The target is a ubiquitin-like domain-containing protein from Cypriniformes.

Target sequence: MEFQVYLKINKDTIKTITLATSNEAIGKPTVKDLKKKALSHFPGVTDPEQLRLIYNGKDLEGDEKLEHYGIQKLDVIQAIMKMRGGKEIPRTQAMACMFFSM

Starting antibody Fv, with each chain numbered sequentially: VH: QVQLVQSGAEVKKPGSSVKVSCKASGYTFKDYTISWVRQAPGQGLEWIGGIVIMPDDANYNAKFQGRVTITVDKSTTTAYMELSSLRSEDTAVYFCARSDLNRPNYGMDVWGQGTTVTVSS VL: DIQMTQSPSSLSASVGDRVTITCKASQSIFNRLAWYQQKPGKAPKFLIYAASSLESGVPDRFSGSGSGTDFTLTISSLQPEDFATYFCQQNYDYPRTFGQGTKLEIK

Predicted starting complex, target first:
Amino acid sequence: MEFQVYLKINKDTIKTITLATSNEAIGKPTVKDLKKKALSHFPGVTDPEQLRLIYNGKDLEGDEKLEHYGIQKLDVIQAIMKMRGGKEIPRTQAMACMFFSM
Amino acid sequence: QVQLVQSGAEVKKPGSSVKVSCKASGYTFKDYTISWVRQAPGQGLEWIGGIVIMPDDANYNAKFQGRVTITVDKSTTTAYMELSSLRSEDTAVYFCARSDLNRPNYGMDVWGQGTTVTVSS
Amino acid sequence: DIQMTQSPSSLSASVGDRVTITCKASQSIFNRLAWYQQKPGKAPKFLIYAASSLESGVPDRFSGSGSGTDFTLTISSLQPEDFATYFCQQNYDYPRTFGQGTKLEIK
């Protein structure tokens, strides 16, 4: 059994992410695991903690399991760059829509 | 105004196919999923399947797997459901409905008016 | 498949009554439960999502509660327009499934 989610990396791009491939592995993925898998879609980002994951309008905490948030297969999770104190990341909300290097 | 407008009623013979359309208007089509739900006379609601517009992924209730195809035409903002190998048990009203892609715990907030499909010999 | 069982299957009530409809899931669905109202010959109307959140434009006499497996829809003071069939629906797993319906009739 595959457990897949949709990862929305900008307003026009959604990627299918496989988080588990067996029933016994379902429920084990964490937010951090999903962030790691998301990195390939954010060129120039190497630290998973530079990403925010948003689900039903809520930020996901990195150490929590995805099932803690009730995340289920084929749900959409938004991935965007974190804002860091002291430094501006991309210049607009549109720039924050998941493409840092664009 | 947000609307889902479905194609008209169909009368079909057993073994044939039906294709129902669902024209969406008044909103950004790719931001919502489209589900198909049917209701046999005097019965409850049954989810047939649904589709995410981009990346154009359909998923189906296993009960209908192999007989149902759900597609979209992005240029006309229209979803389609084709059900093949029709049986008398497929006589029902078929609804399309949308759900907000970014709010997975939300419901089906706008429904089409329904399409009556009658399968009789 | 997650089975959704509603109780009662039908109910007779008078205008002004408080009505409670229950919905039980065969496994935990967290709060991923919606309620719909359907009148004869019409499409379902969306009432409640996430077990307890009221959709915009739905009168506040409607409320939902519950999590896990046990959920309720309450109409605090029944109005003439509330006589309809009510369905719960889980959106936790695929296929999406509905309860069998609760028909609310005028007494």

Every structure and binding outcome here is a computed prediction, not a measurement.

## Design 1

Heavy D57Y + light Y92N underperforms the starting antibody by a wide margin in silico. Heavy Asp57, in CDR-H2, hydrogen-bonds to and packs against target Tyr6, and light Tyr92, in CDR-L3, does the same with target Gln72. A bulky tyrosine could crowd the first site and a short asparagine could fall short of the second, but the variant cannot be placed reliably, so neither idea can be checked.

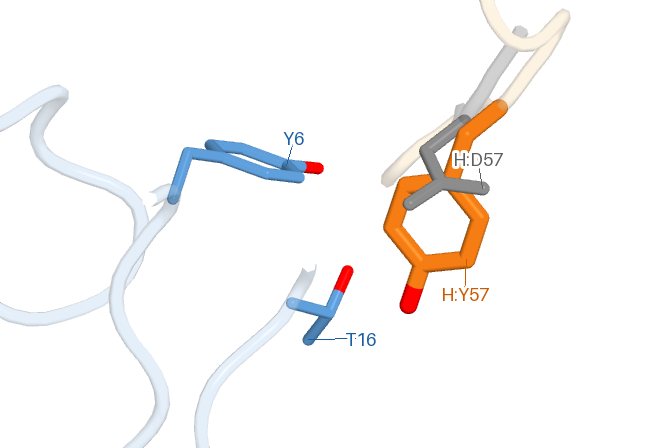
Heavy D57Y is overlaid on the earlier pose, with the old side chain gray, the new one orange, and target Tyr6 and Thr16 blue. Here and below, any dashes link polar atoms that lie close in one sampled model; the text goes by what most predictions agree on, which may be fewer bonds.

## Design 2

With heavy N102R + light Y94F, the modelled interaction gets much weaker, and no dependable pose emerges. Heavy Asn102, in CDR-H3, normally hydrogen-bonds to target Lys8 and Gln78, so arginine may bring like charges together. Light Tyr94 rests against target Lys73 and Leu74, and phenylalanine removes only its hydroxyl. Repulsion is a plausible cause, though the mutations are not tested separately.

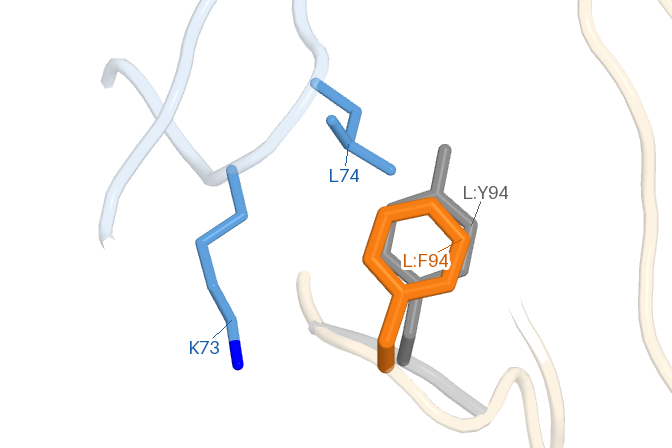
Light Y94F is shown with target Lys73 and Leu74.

## Design 3

Heavy I53T + N105T outperforms the start in silico, and both mutations carry forward. Heavy Asn105 hydrogen-bonds to target Asn56 through its backbone; threonine, which offers a hydroxyl close to the main chain, also bonds to and packs against that residue. Heavy position 53 has no consistent target contact before or after. Elsewhere, heavy Met54 gains packing against target Asp12 and Ile14, and heavy Asp31 gains a salt bridge to target Lys8. The loops may settle differently, through either mutation.

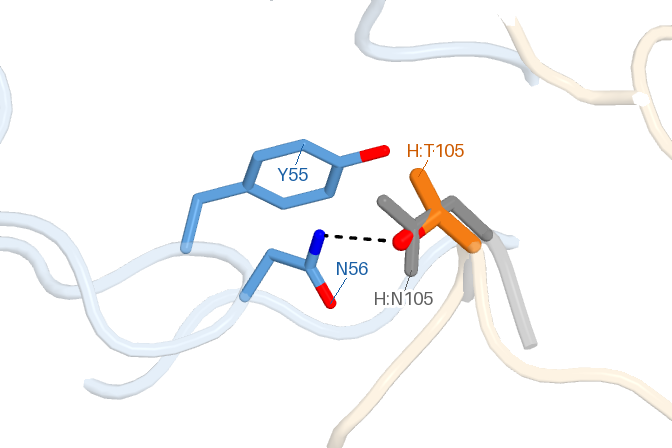
Heavy N105T appears beside target Tyr55 and Asn56.

## Design 4

Heavy P104V makes the modelled interaction far weaker than in the best design so far. This CDR-H3 proline lies against target Tyr55, Asn56 and Asp75, whereas the valine variant has no well-defined binding mode. Since valine is similar in size and also nonpolar, the loss probably reflects the proline ring's shape or its restraint of the backbone.

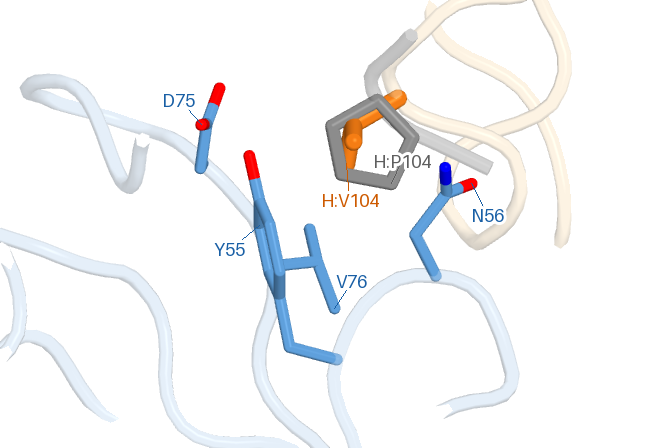
Heavy P104V is drawn with target Tyr55, Asn56, Asp75 and Val76.

## Design 5

Light Y94D underperforms badly in silico. The tyrosine covers target Lys73 and Leu74, and with aspartate the antibody's placement becomes uncertain. An acid beside a lysine might look attractive, but this site appears to need a broad ring against the leucine and the lysine's nonpolar stem.

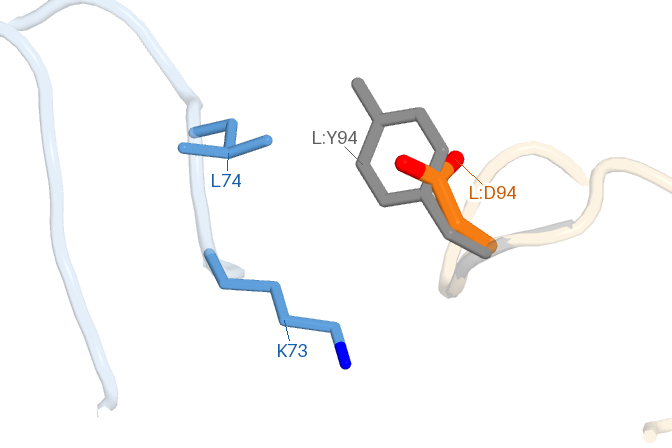
Light Y94D is laid onto the earlier pose beside target Lys73 and Leu74.

## Design 6

The modelled interaction weakens sharply with heavy V52T + heavy N59M + light Y92L. The original residues touch target Tyr6, Leu74 and Gln72, respectively. Threonine adds polarity at a nonpolar contact, methionine lengthens its side chain, and leucine removes a ring. Without a trustworthy pose, the loss cannot be assigned among them.

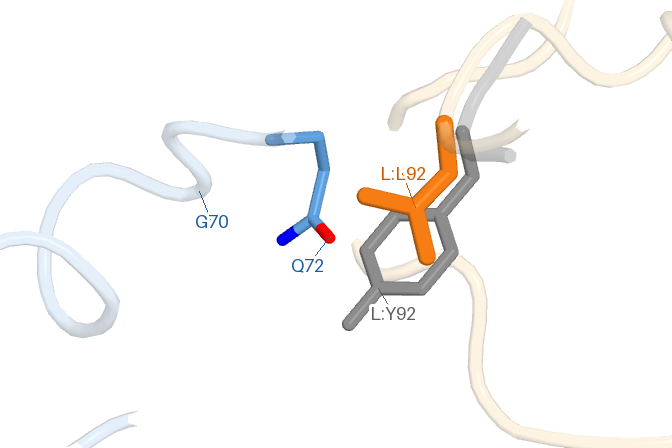
Light Y92L is superimposed on the earlier pose near target Gly70 and Gln72.

## Design 7

Heavy V52F + N102E strengthens the modelled interaction and becomes the best design so far. Heavy Phe52 keeps valine's contact with target Tyr6 and also reaches Leu74, while heavy Pro55 picks up Tyr6. Heavy Glu102 trades asparagine's hydrogen bond to target Gln78 for packing there and a salt bridge to target Lys8. Charge pairing would fit both this result and the arginine in design 2, although the added packing may also contribute.

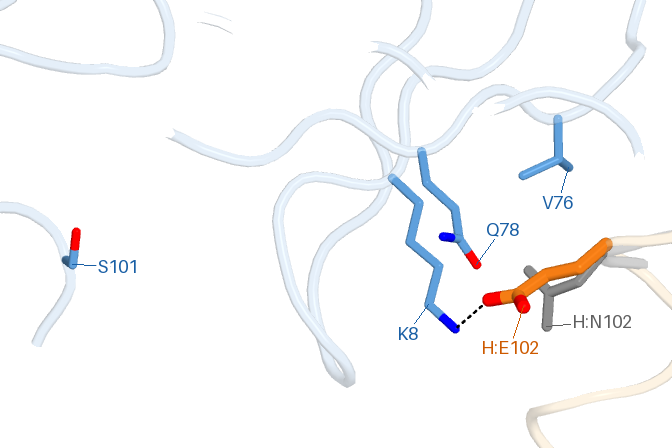
Heavy N102E is shown with target Lys8, Val76 and Gln78.

## Design 8

Heavy P55I leaves the modelled interaction essentially unchanged and is not kept. Isoleucine sits against target Tyr6 and Ile14, just as proline does. Heavy Met54 gains a contact with target Lys8, and heavy Phe52 loses its contact with target Leu74. This CDR-H2 proline seems to supply nonpolar surface that another modest side chain can match.

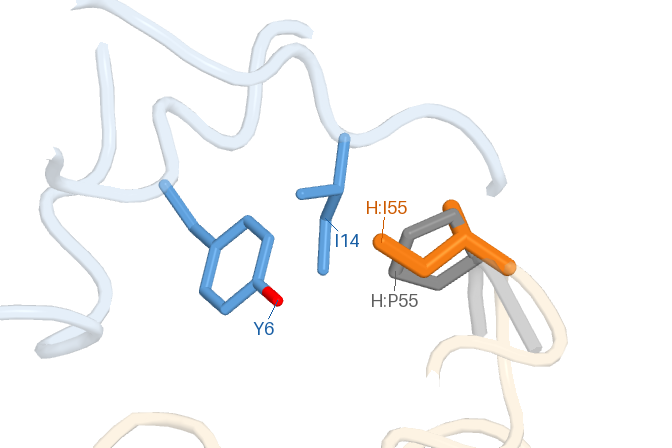
Heavy P55I appears with target Tyr6 and Ile14.

## Design 9

At the same position, heavy P55W greatly underperforms in silico. Tryptophan still touches target Tyr6 and Ile14, and heavy Phe52 again loses target Leu74. Both also happen with isoleucine, so the contacts do not explain the drop. The large indole may simply fit poorly.

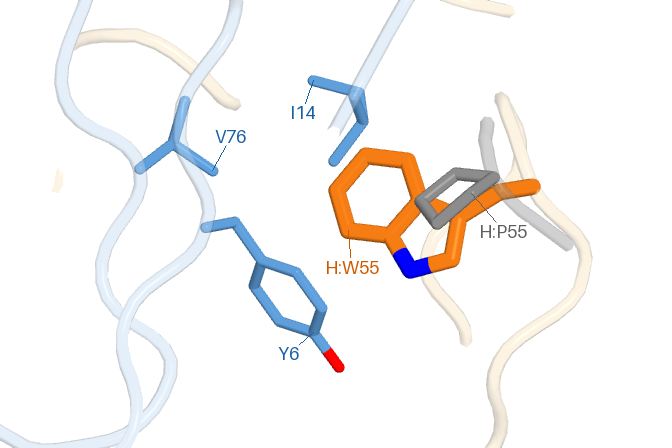
Heavy P55W is drawn beside target Tyr6, Ile14 and Val76.

## Design 10

Heavy M54S + E102D gives a much weaker modelled interaction. Heavy Met54 lies across target Asp12 and Ile14, while serine only grazes Ile14. Heavy Asp102 retains the salt bridge to target Lys8 and hydrogen-bonds to Gln78, and light Arg32 loses its contact with target Gln72. With the charge pair intact, lost methionine packing is the likelier cause, but the shorter acid cannot be cleared.

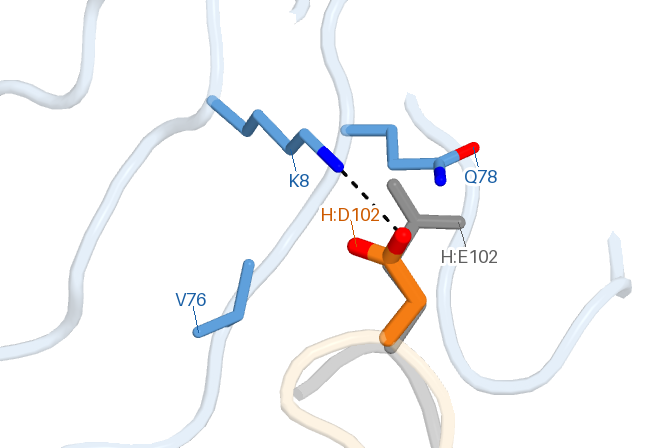
Heavy E102D is shown among target Lys8, Val76 and Gln78.

## Design 11

Light Y92K outperforms the best design so far in silico and is carried forward. Lysine gives up tyrosine's hydrogen bond to target Gln72 but still lies against it. Light Phe30 now also touches Gln72, while heavy Phe52 loses target Leu74. The contacts offer no clear explanation, though a slimmer, flexible side chain may let the light chain settle around the glutamine.

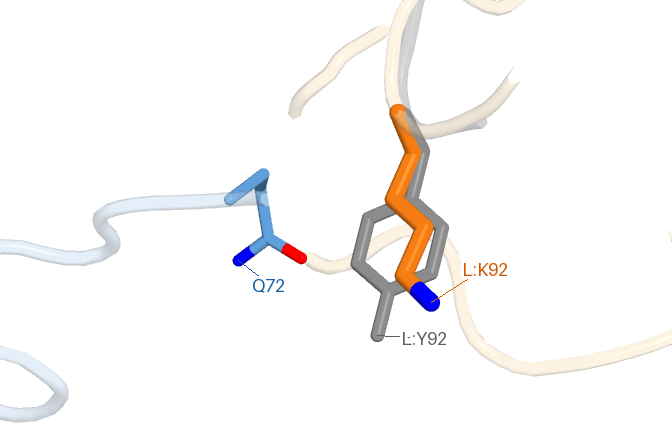
Light Y92K appears by target Gln72, with the old binder laid onto the new pose.

## Design 12

With heavy D31Y + heavy T105A + light D93E, the modelled interaction gets far weaker. The antibody adopts a different pose. Heavy Asp31, salt-bridged to target Arg91 in the best design so far, becomes a tyrosine against target Arg84. Heavy position 105 leaves target Asn56 for Glu88 and Ile89, and light position 93 moves from the edge of target Lys73 to Lys58. Removing polar anchors may permit the shift, but no mutation is isolated.

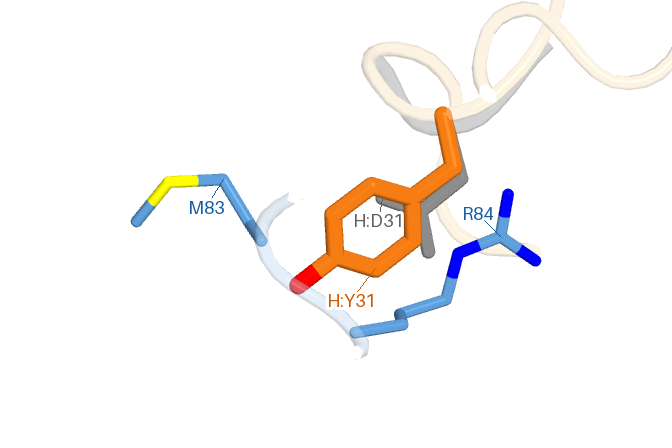
Heavy D31Y is shown near target Met83 and Arg84, with the old binder overlaid on the new pose.

## Design 13

The modelled interaction gets stronger with heavy F52V + heavy P55I + light Y94W, and all three are kept. Light Trp94 preserves tyrosine's packing against target Leu74 and adds a hydrogen bond to the Lys73 backbone, consistent with a broad ring that carries a donor. Restored heavy Val52 touches target Tyr6 but gives up phenylalanine's contact with Val76. Heavy Ile55 covers target Tyr6 and Ile14, where proline reaches only Ile14, and heavy Met54 gains target Thr13. Heavy P55I alone is neutral in design 8, which suggests that the gain needs one or both of the other mutations.

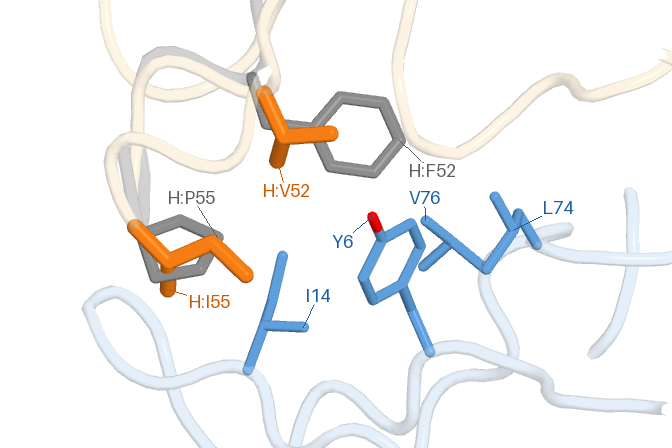
Heavy F52V + P55I is drawn with target Tyr6, Ile14, Leu74 and Val76.

## Design 14

Heavy P104Y + light R32S severely underperforms in silico, leaving no credible pose. The mutations remove both the heavy proline seated against target Tyr55, Asn56 and Asp75 and the CDR-L1 arginine that hydrogen-bonds to Tyr55, touches Gln72 and salt-bridges Asp75. Tyrosine lacks proline's backbone constraint, and serine lacks arginine's reach and charge, so either could be responsible.

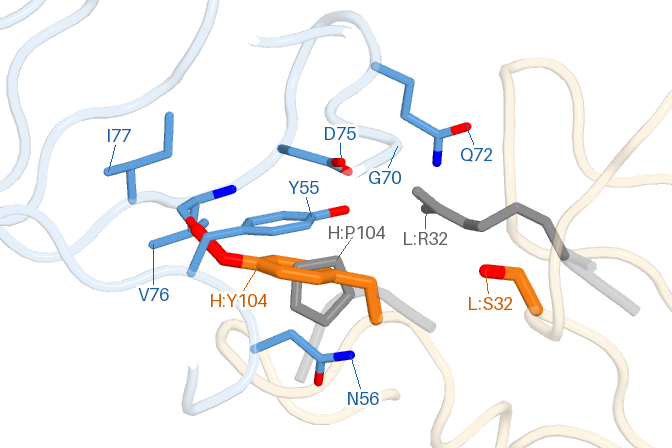
Heavy P104Y + light R32S appears with target Tyr55, Asn56, Gln72 and Asp75.

## Design 15

Heavy D31W + heavy V52L + light R32K greatly weakens the modelled interaction. Light Lys32 still hydrogen-bonds to target Tyr55 and reaches the Gly70 backbone, but loses the Asp75 salt bridge; heavy Pro104 also loses Asp75. Heavy Trp31, replacing an aspartate that skims target Lys8, bonds to the target Lys11 backbone, while heavy Lys30 and Met54 lose their Lys11 contacts. Heavy Leu52 touches target Ile14 as well as Tyr6. The new contacts apparently fail to compensate, with the loss at Asp75 one plausible cause.

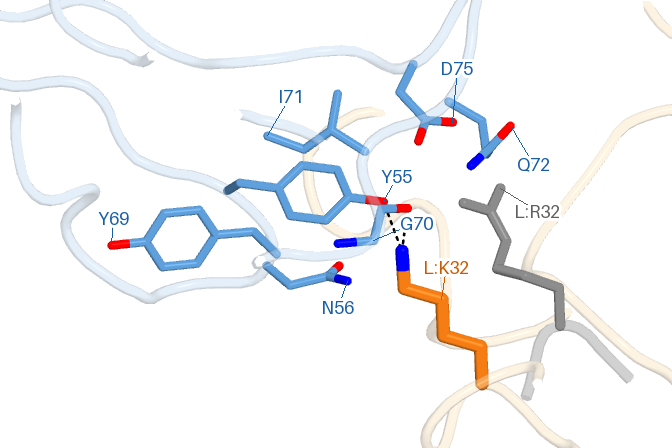
Light R32K is shown with target Tyr55, Gly70, Gln72 and Asp75.

## Design 16

Heavy K30G + I55Y + L101I underperforms by a large margin in silico, and its pose is unresolved. Glycine cannot reproduce heavy Lys30's salt bridge to target Asp12 and may forfeit its hydrogen bond to the Lys11 backbone. Tyrosine adds bulk where heavy Ile55 meets target Tyr6 and Ile14, recalling design 9. Isoleucine changes the branching where heavy Leu101 meets target Val76. Any of these could contribute.

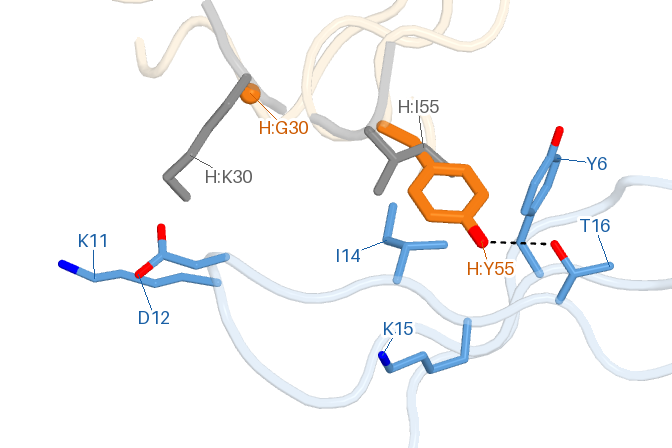
Heavy K30G + I55Y is drawn with target Tyr6, Lys11, Asp12 and Ile14.

## The resulting antibody

Design 13 is the overall best and far outperforms the start in silico, with a confidently predicted interface. It carries heavy I53T + P55I + N102E + N105T and light Y92K + Y94W.

Final sequence: VH: QVQLVQSGAEVKKPGSSVKVSCKASGYTFKDYTISWVRQAPGQGLEWIGGIVTMIDDANYNAKFQGRVTITVDKSTTTAYMELSSLRSEDTAVYFCARSDLERPTYGMDVWGQGTTVTVSS VL: DIQMTQSPSSLSASVGDRVTITCKASQSIFNRLAWYQQKPGKAPKFLIYAASSLESGVPDRFSGSGSGTDFTLTISSLQPEDFATYFCQQNKDWPRTFGQGTKLEIK

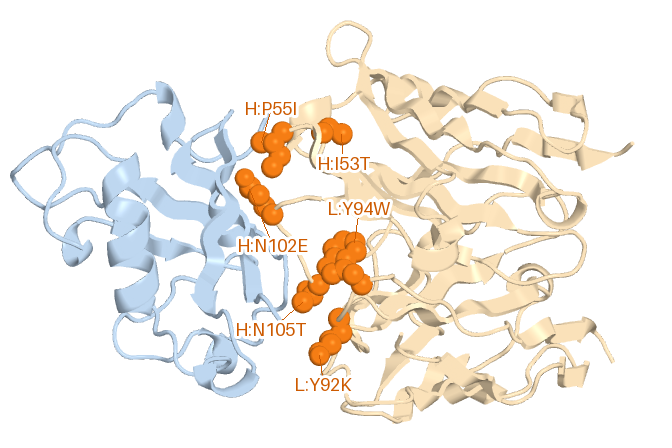
The final complex shows the target in pale blue and the antibody in pale orange, with side chains that differ from the start as orange spheres.

## What this target wants

On the target's strands, the predictions favor moderately sized nonpolar side chains: heavy Val52 against Tyr6, heavy Ile55 or Pro55 against Tyr6 and Ile14, heavy Met54 along Lys11 to Ile14, and heavy Leu101 against Val76. Around these, they favor charged and polar partners: heavy Glu102 for target Lys8 and Gln78, heavy Lys30 for target Asp12, and heavy Asp57 for target Tyr6.

At the target's loops, the favored arrangement has heavy Pro104 and light Arg32 meeting Tyr55 and Asp75, heavy Thr105 bonding to Asn56, light Phe30 and Lys92 against Gln72, and an aromatic hydrogen-bond donor at light 94 beside Lys73 and Leu74.

Single mutations give the firmest guidance: the predictions favor lysine over tyrosine at light 92, and disfavor valine at heavy 104, aspartate at light 94 and tryptophan at heavy 55. Less certainly, because the evidence comes from combined mutations, they also disfavor a positive charge at heavy 102, a short side chain at heavy 54 and replacement of light Arg32.